Target, a response regulator from Cyanophyceae: MITVLVIEDNLDFQKVLVTWLYLENFFVLTAENGAVGLQMIRTEQPDMVLCDLHMPILNGMSLLKLIRQEPKIASTFFFIMTAGCEDAAYQEAQRYRVDGWIDKSRIWERIPEIIAGRFR

Starting binder, a nanobody of 116 residues: EVQLVESGGGLVQAGGSLRLFCAASGFTISDGHNAWLRQAPGKRREWVALISDSGSTYYADSVKDRFTISRDNAKNTVSLQMNSLKPEDTAIYFCARAFPDRRVLWGQGTQVTVSS

Predicted starting complex, target first:
């Protein structure tokens, strides 16, 4: 069973995304911010991380950078979710080898595509 | 016992409209998240729409702007208004509720057939 960690500070959207992932037969872990998310990546080593770009405490870009610098978790399959156009953030995320960049308005289409391409 | 029962399916011409209903018994519909999914012949079941406990709505790209999910708390029902129907919308439509214990409750489904 594929384990997805959802890192999202908007708890209403987090619950919706968790519910949707359950309907798609995934095991789901949750974190409300990047600091909690980092701890869970270290301890749970999820198959996939979906992380919001903008969060308090530790944002998605900062989390990506930290993960890529820590050898044990550097290869984590990591996706950034965003609500808008963020060209500069996108270019920086690519420098840190983000596995994908997801517009939240298209997440319900994009996640099945990603899963089919990777975890067949 | 807890139960979801779908109704409102049928045969409709392309470009037409249809409204599906999902009646809940044994639990309060507004205490959790409810979804519509569909399964076309020979295809995997796909998610269509979701309404959250707070009333927020979400849609698959293929139905966005054509379908509307809504909830009637007094009648303990969720509905799906389907407009501008296309032959590719032909499927069995299922109502679903996810519970905190990871159990998903499914209805039996209602057939929607869109003729060209």
């Amino acid at each position: 069973m594929i384990t997805v960690l959802v890192i999202e500070d908007n708890l209403d959207f987090q619950k919706v995304l968790v519910t949707w992932l359950y309907l798609e037969n995934f095991f789901v872990l949750t974190a409300e911010n990047g600091a909690v998310g980092l701890q869970m990546i270290r301890t749970e080593q999820p198959d996939m991380v979906l992380c919001d770009l903008h969060m308090p405490i530790l944002n998605g870009m900062s989390l990506l950078k930290l993960i890529r610098q820590e050898p044990k978790i550097a290869s984590t399959f990591f996706f950034i979710m965003t609500a808008g156009c963020e060209d500069a953030a996108y270019q920086e995320a690519q420098r840190y080898r983000v596995d994908g960049w997801i517009d939240k308005s298209r997440i319900w289409e994009r996640i099945p595509e990603i899963i089919a391409g990777r975890f067949r | 016992e807890v139960q979801l029962v779908e109704s409102g399916g049928g045969l409709v011409q392309a470009g037409g409209s249809l409204r599906l209903f999902c009646a809940a018994s044994g639990f309060t519909i507004s205490d959790g998240h409810n979804a519509w999914l569909r399964q076309a012949p020979g295809k995997r079941r796909e998610w269509v729409a979701l309404i959250s406990d707070s009333g927020s709505t979400y849609y698959a790209d293929s139905v966005k702007d054509r379908f509307t999910i809504s909830r009637d708390n007094a009648k303990n029902t969720v509905s799906l208004q389907m407009n501008s129907l296309k032959p590719e919308d032909t499927a069995i439509y299922f109502c679903a509720r996810a519970f905190p214990d990871r159990r998903v409750l499914w209805g039996q489904g209602t057939q929607v057939t869109v003729s060209s």

The site was a mostly helical face of the target. Binder His33, Leu50 and Tyr58 covered a stretch from target Phe13 to Thr19, while framework Trp47 lay against target Trp20 and Trp108. From CDR3, binder Arg102 touched target Tyr22 and Phe27, and Val104 touched target Leu23. Numbering runs sequentially along each chain, not by an antibody scheme.

All structures and effects here came from comparing computed models, and none was measured. Each mutant was judged against its parent, the best design up to that point.

## Mutant 1: positions 98 and 104

Under leucine in place of Ala98 and isoleucine in place of Val104, predicted affinity went down. In the parent's CDR3, Ala98 had grazed target Thr19 and Val104 had rested on target Leu23. The mutant could not be placed reliably, so neither enlarged side chain could be singled out, and the starting design remained the parent.

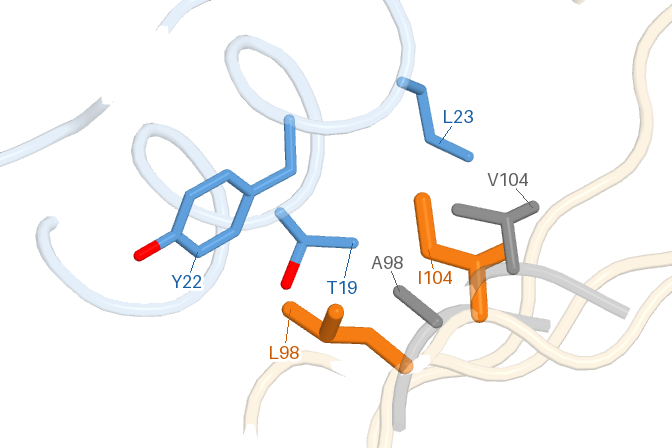
Leucine at 98 and isoleucine at 104 near target Thr19, Tyr22 and Leu23, with old side chains gray, new ones orange and target residues blue. Here and below, any dashes link polar atoms that lie close in one sampled model; a bond that most other predictions lack is treated as absent in the text.

## Mutant 2: position 50

With phenylalanine in place of Leu50, modelled affinity seemed lower than the parent's. This CDR2 leucine had sat against target Val16 and Thr19. No dependable complex emerged, perhaps because a rigid ring fitted poorly so close to the helix, and the edit was dropped.

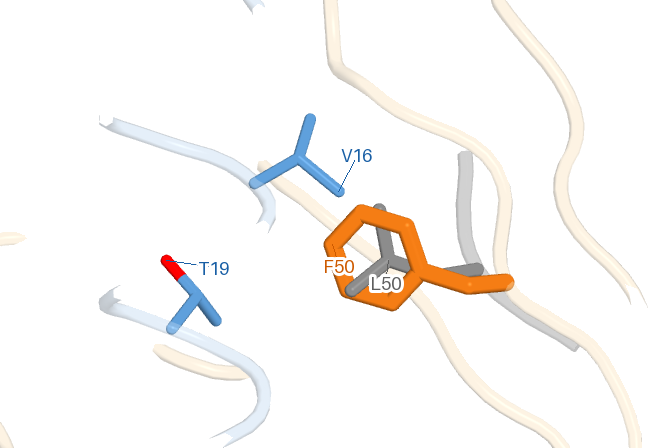
Phenylalanine in place of Leu50, beside target Val16 and Thr19.

## Mutant 3: positions 98 and 102

With leucine in place of Ala98 and glycine in place of Arg102, predicted affinity fell sharply. Glycine removed the long side chain that had lain on target Tyr22 and Phe27, and may also have loosened CDR3. The binding geometry became uncertain and the two effects could not be separated. Neither edit was kept.

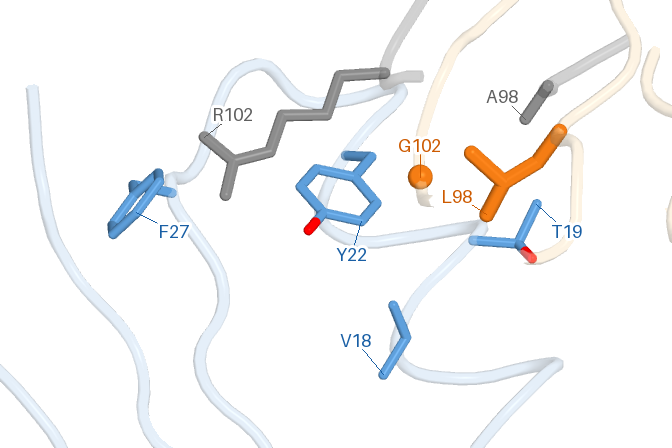
Leucine at 98 and glycine at 102, with target Val18, Thr19, Tyr22 and Phe27.

## Mutant 4: positions 50 and 102

Versus the parent, the mutant with glutamine in place of Leu50 and serine in place of Arg102 was predicted to be much the weaker binder. It put a polar amide by target Val16 and shortened the side chain that had reached target Tyr22. Either could have cost packing, but the model settled on no clear arrangement. The parent stood.

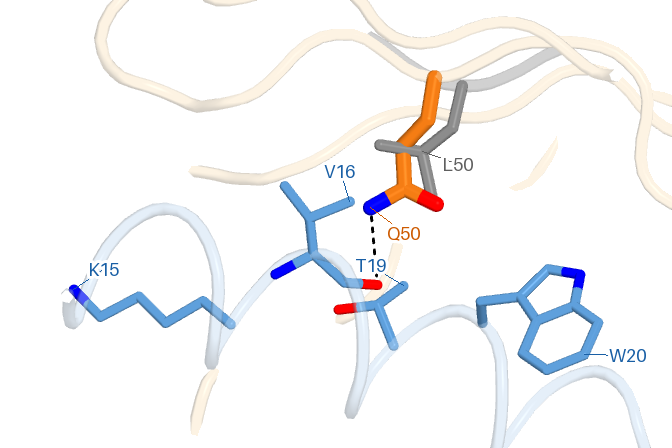
Glutamine in place of Leu50, near target Lys15, Val16, Thr19 and Trp20.

## Mutant 5: positions 33 and 54

Given glutamine in place of His33 and arginine in place of Ser54, binding was predicted to be better. In CDR1, Gln33 kept the histidine's packing on target Lys15, Val16 and Thr19, and added hydrogen bonds to Thr19 and the Lys15 backbone. In CDR2, Arg54 formed a salt bridge with target Asp12, which serine had scarcely reached.

Elsewhere, binder Leu37 met target Leu23, and Val104 took over from Arg102 against target Tyr22. The new polar bonds plausibly helped, though neither edit was tested alone. This mutant became the parent.

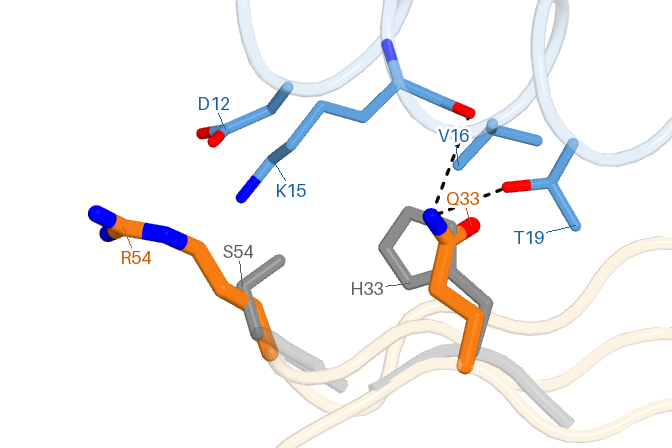
Glutamine at 33 and arginine at 54, with target Asp12, Lys15, Val16 and Thr19.

## Mutant 6: positions 33 and 98

Under proline in place of Gln33 and leucine in place of Ala98, computed affinity went up. Proline gave up both hydrogen bonds but stayed against target Lys15 and Thr19. Leu98 spread across target Val18, Thr19 and Tyr22, where alanine had reached only Thr19.

CDR2 contacts changed too. Arg54 lost its salt bridge, Ser52 hydrogen-bonded to target Asp12, Asp53 came near that same negative charge, and Tyr58 packed on target Phe13. Broader nonpolar contact may have outweighed the lost bonds. Since Leu98 had also appeared in two weaker mutants, its value probably depended on its neighbours. Both edits were carried forward.

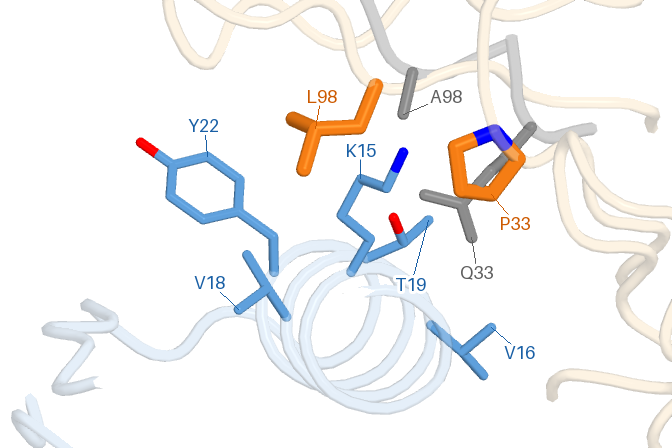
Proline at 33 and leucine at 98, with target Lys15, Val16, Val18, Thr19 and Tyr22.

## Mutant 7: positions 54 and 104

With glycine in place of Arg54 and isoleucine in place of Val104, modelled affinity appeared higher than the parent's. Arginine had by now only been leaning on target Asp12, whereas glycine hydrogen-bonded to it through the backbone. Ile104 bridged target Tyr22 and Leu23, while valine had covered only Tyr22.

Both edits were kept, without separate credit. Notably, Leu98 and Ile104 were the pair from the first mutant, now accepted alongside different CDR1 and CDR2 residues.

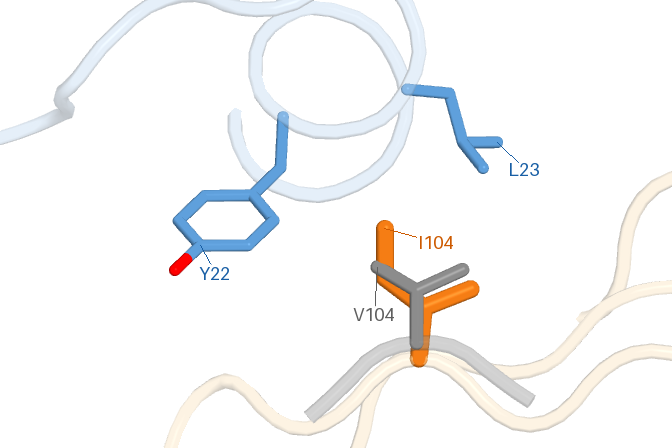
Isoleucine in place of Val104, beside target Tyr22 and Leu23.

## Mutant 8: positions 50 and 102

With methionine in place of both Leu50 and Arg102, predicted affinity fell steeply. Leu50 had been packing on target Val16, Thr19 and Trp20. Arg102 had lain on target Tyr22, hydrogen-bonding to it through its own backbone and also to the backbone of target Val28. Methionine lacks arginine's side-chain donors, a possible cause, but no trustworthy complex was obtained and both edits were discarded.

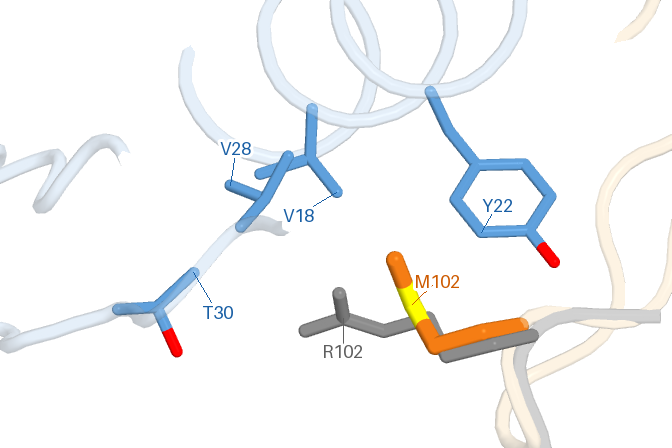
Methionine in place of Arg102, near target Val18, Tyr22, Val28 and Thr30.

## Mutant 9: position 102

Versus the parent, the mutant with glycine in place of Arg102 was expected to be a far weaker binder. Both hydrogen bonds disappeared, and only a faint touch on target Tyr22 remained. As a lone edit, it tied the loss to this position, and arginine was retained.

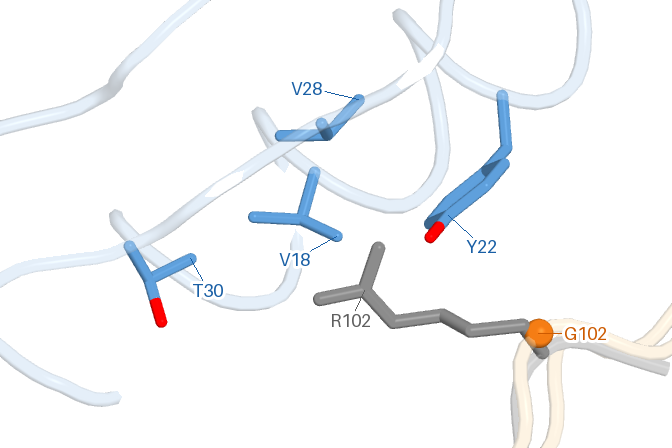
Glycine in place of Arg102, with target Val18, Tyr22, Val28 and Thr30.

## Mutant 10: position 102

Given leucine in place of Arg102, binding was predicted to be poorer. Leucine still packed on target Tyr22 but made neither hydrogen bond, and binder Ile104 lost its contact with that ring. The drop was smaller than with glycine, suggesting that arginine supplied both nonpolar bulk and polar anchoring. The parent was unchanged.

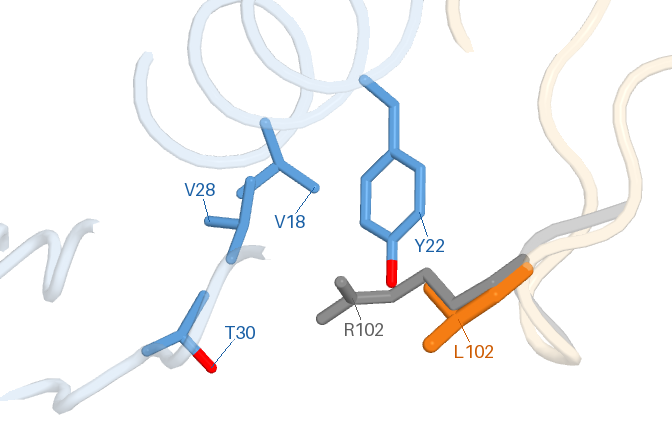
Leucine in place of Arg102, with target Val18, Tyr22, Val28 and Thr30.

## Mutant 11: position 99

Under methionine in place of Phe99, predicted affinity went up. Neither side chain at this CDR3 position touched the target consistently. Nearby, Arg102 now hydrogen-bonded to target Tyr22 through its side chain instead of its backbone. The loop may have adjusted, though the contacts offered no firm explanation. This mutant became the parent.

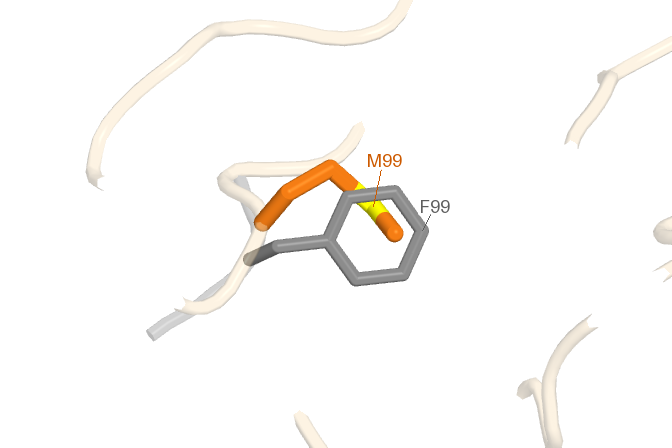
Methionine in place of Phe99, with no target residue close enough to draw.

## Mutant 12: positions 53 and 58

With threonine in place of Asp53 and tryptophan in place of Tyr58, modelled affinity seemed about the same as the parent's. Threonine removed the like-charge approach to target Asp12 and made a backbone hydrogen bond to it, but sacrificed a salt bridge with target Lys15. Trp58 covered target Phe13, Val16 and Trp108 as tyrosine had, and binder Leu50 also reached Trp108. Gains and losses may have cancelled, and neither edit was adopted.

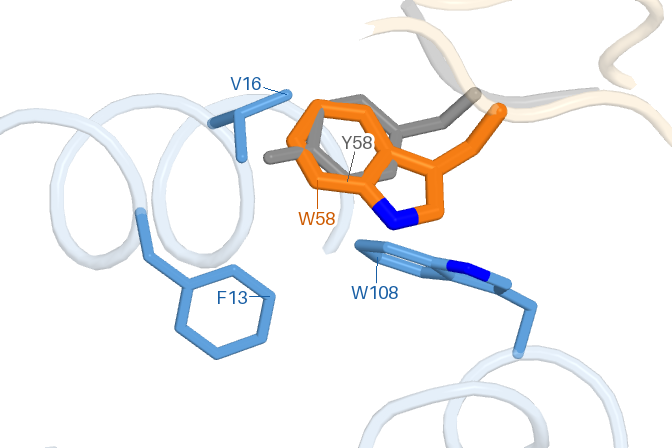
Tryptophan in place of Tyr58, against target Phe13, Val16 and Trp108.

## Mutant 13: position 29

With valine in place of Ile29, predicted affinity stayed about where it was. This CDR1 position made no lasting target contact in either form, so trimming one carbon presumably mattered little. The parent kept its isoleucine.

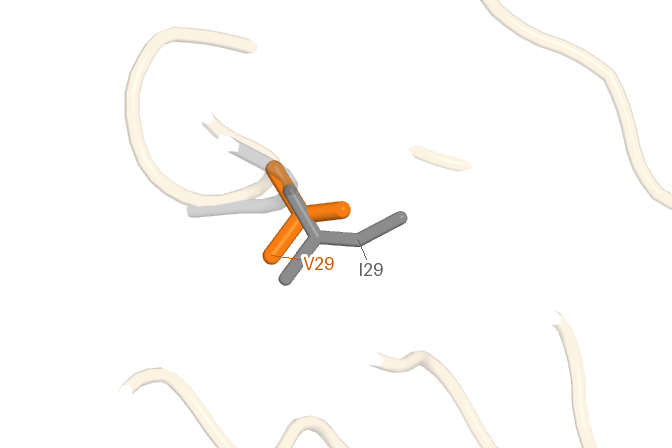
Valine in place of Ile29, with no target residue within drawing range.

## Mutant 14: positions 52 and 54

Versus the parent, the mutant with asparagine in place of Ser52 and leucine in place of Gly54 was predicted to bind far more weakly. Both original residues had hydrogen-bonded to target Asp12, and the mutant had no well-defined placement. Disturbing that pair of bonds was a plausible cause. Bulk at 54 alone was a less convincing one, since arginine had once been accommodated there. Both edits were dropped.

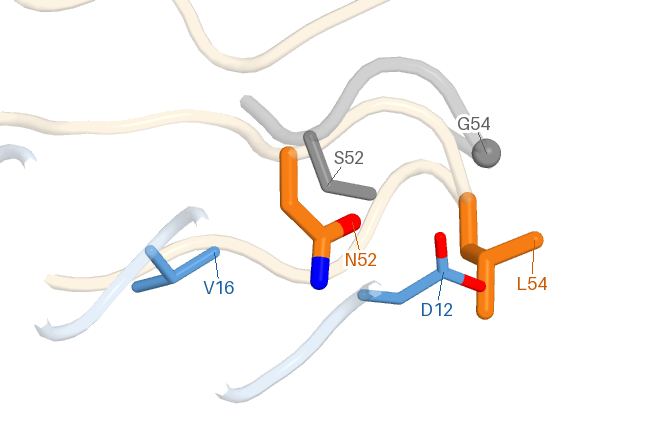
Asparagine at 52 and leucine at 54, near target Asp12 and Val16.

## Mutant 15: positions 35 and 98

Given glycine in place of Ala35 and methionine in place of Leu98, binding was expected to be much poorer. Position 35, in CDR1, lost a marginal touch on target Leu23, while Met98 met the same target Val18, Thr19 and Tyr22 as leucine. Such small contact changes did not account for the drop, though both replacements could have added flexibility. The parent stood.

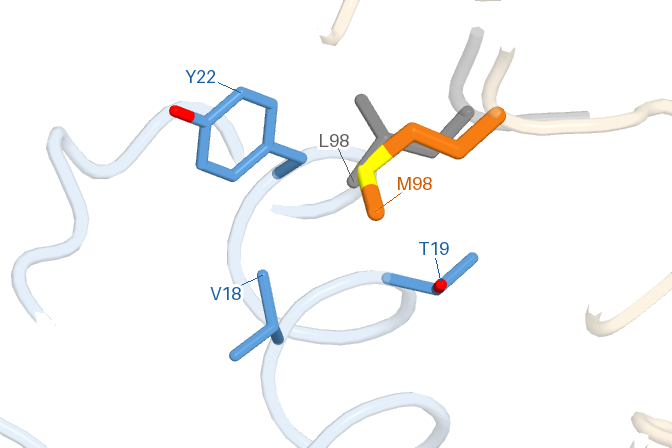
Methionine in place of Leu98, beside target Val18, Thr19 and Tyr22.

## Mutant 16: positions 53 and 58

Under threonine in place of Asp53 and glutamine in place of Tyr58, computed affinity went down sharply, and the binder could not be positioned with confidence. The same threonine had been tolerated alongside Trp58, which pointed to the glutamine. Target Phe13, Val16 and Trp108 apparently needed a broad aromatic partner, which a polar amide could not provide. Neither edit was kept.

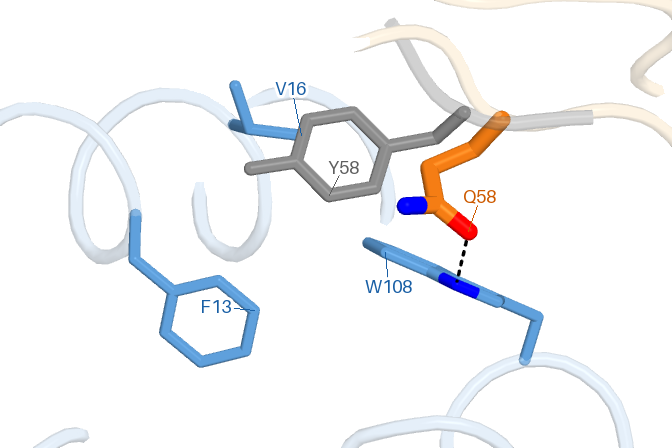
Glutamine in place of Tyr58, near target Phe13, Val16 and Trp108.

## The resulting design

The best design overall was mutant 11: EVQLVESGGGLVQAGGSLRLFCAASGFTISDGPNAWLRQAPGKRREWVALISDGGSTYYADSVKDRFTISRDNAKNTVSLQMNSLKPEDTAIYFCARLMPDRRILWGQGTQVTVSS

It differed from the start by Pro33, Gly54, Leu98, Met99 and Ile104. Its interface was modelled with confidence, and its predicted binding was far better than that of the starting design.

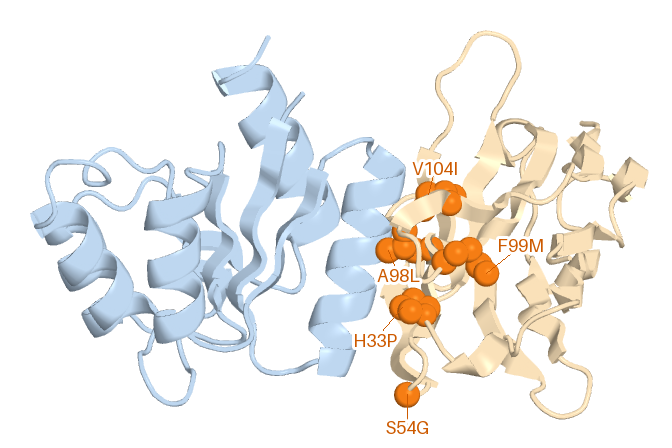
The final complex, with the target pale blue, the binder pale orange and the side chains that differ from the start as orange spheres.

## What the target wanted

The predictions favored broad nonpolar cover of the helical face. Target Phe13, Val16 and Trp108 suited an aromatic at binder 58, either tyrosine or tryptophan. Binder Trp47 and Leu50 covered target Trp20, with Pro33 against target Lys15, Val16 and Thr19. The branched side chains of binder Leu98 and Ile104 spanned target Val18, Thr19, Tyr22 and Leu23, although they were favored only after other edits. Framework Leu37 and Trp106 also packed on target Leu23.

Polar anchors flanked this patch. At one end, binder Ser52 and the Gly54 backbone held target Asp12. At the other, binder Arg102 packed on target Tyr22 and hydrogen-bonded to it and to the Val28 backbone. Methionine was preferred to phenylalanine at binder 99 despite making no steady contact.

The predictions argued against replacing Arg102, putting glutamine at 58, or changing Leu50, where only phenylalanine was tested alone. They also disfavored asparagine at 52 with leucine at 54, and glycine at 35 with methionine at 98.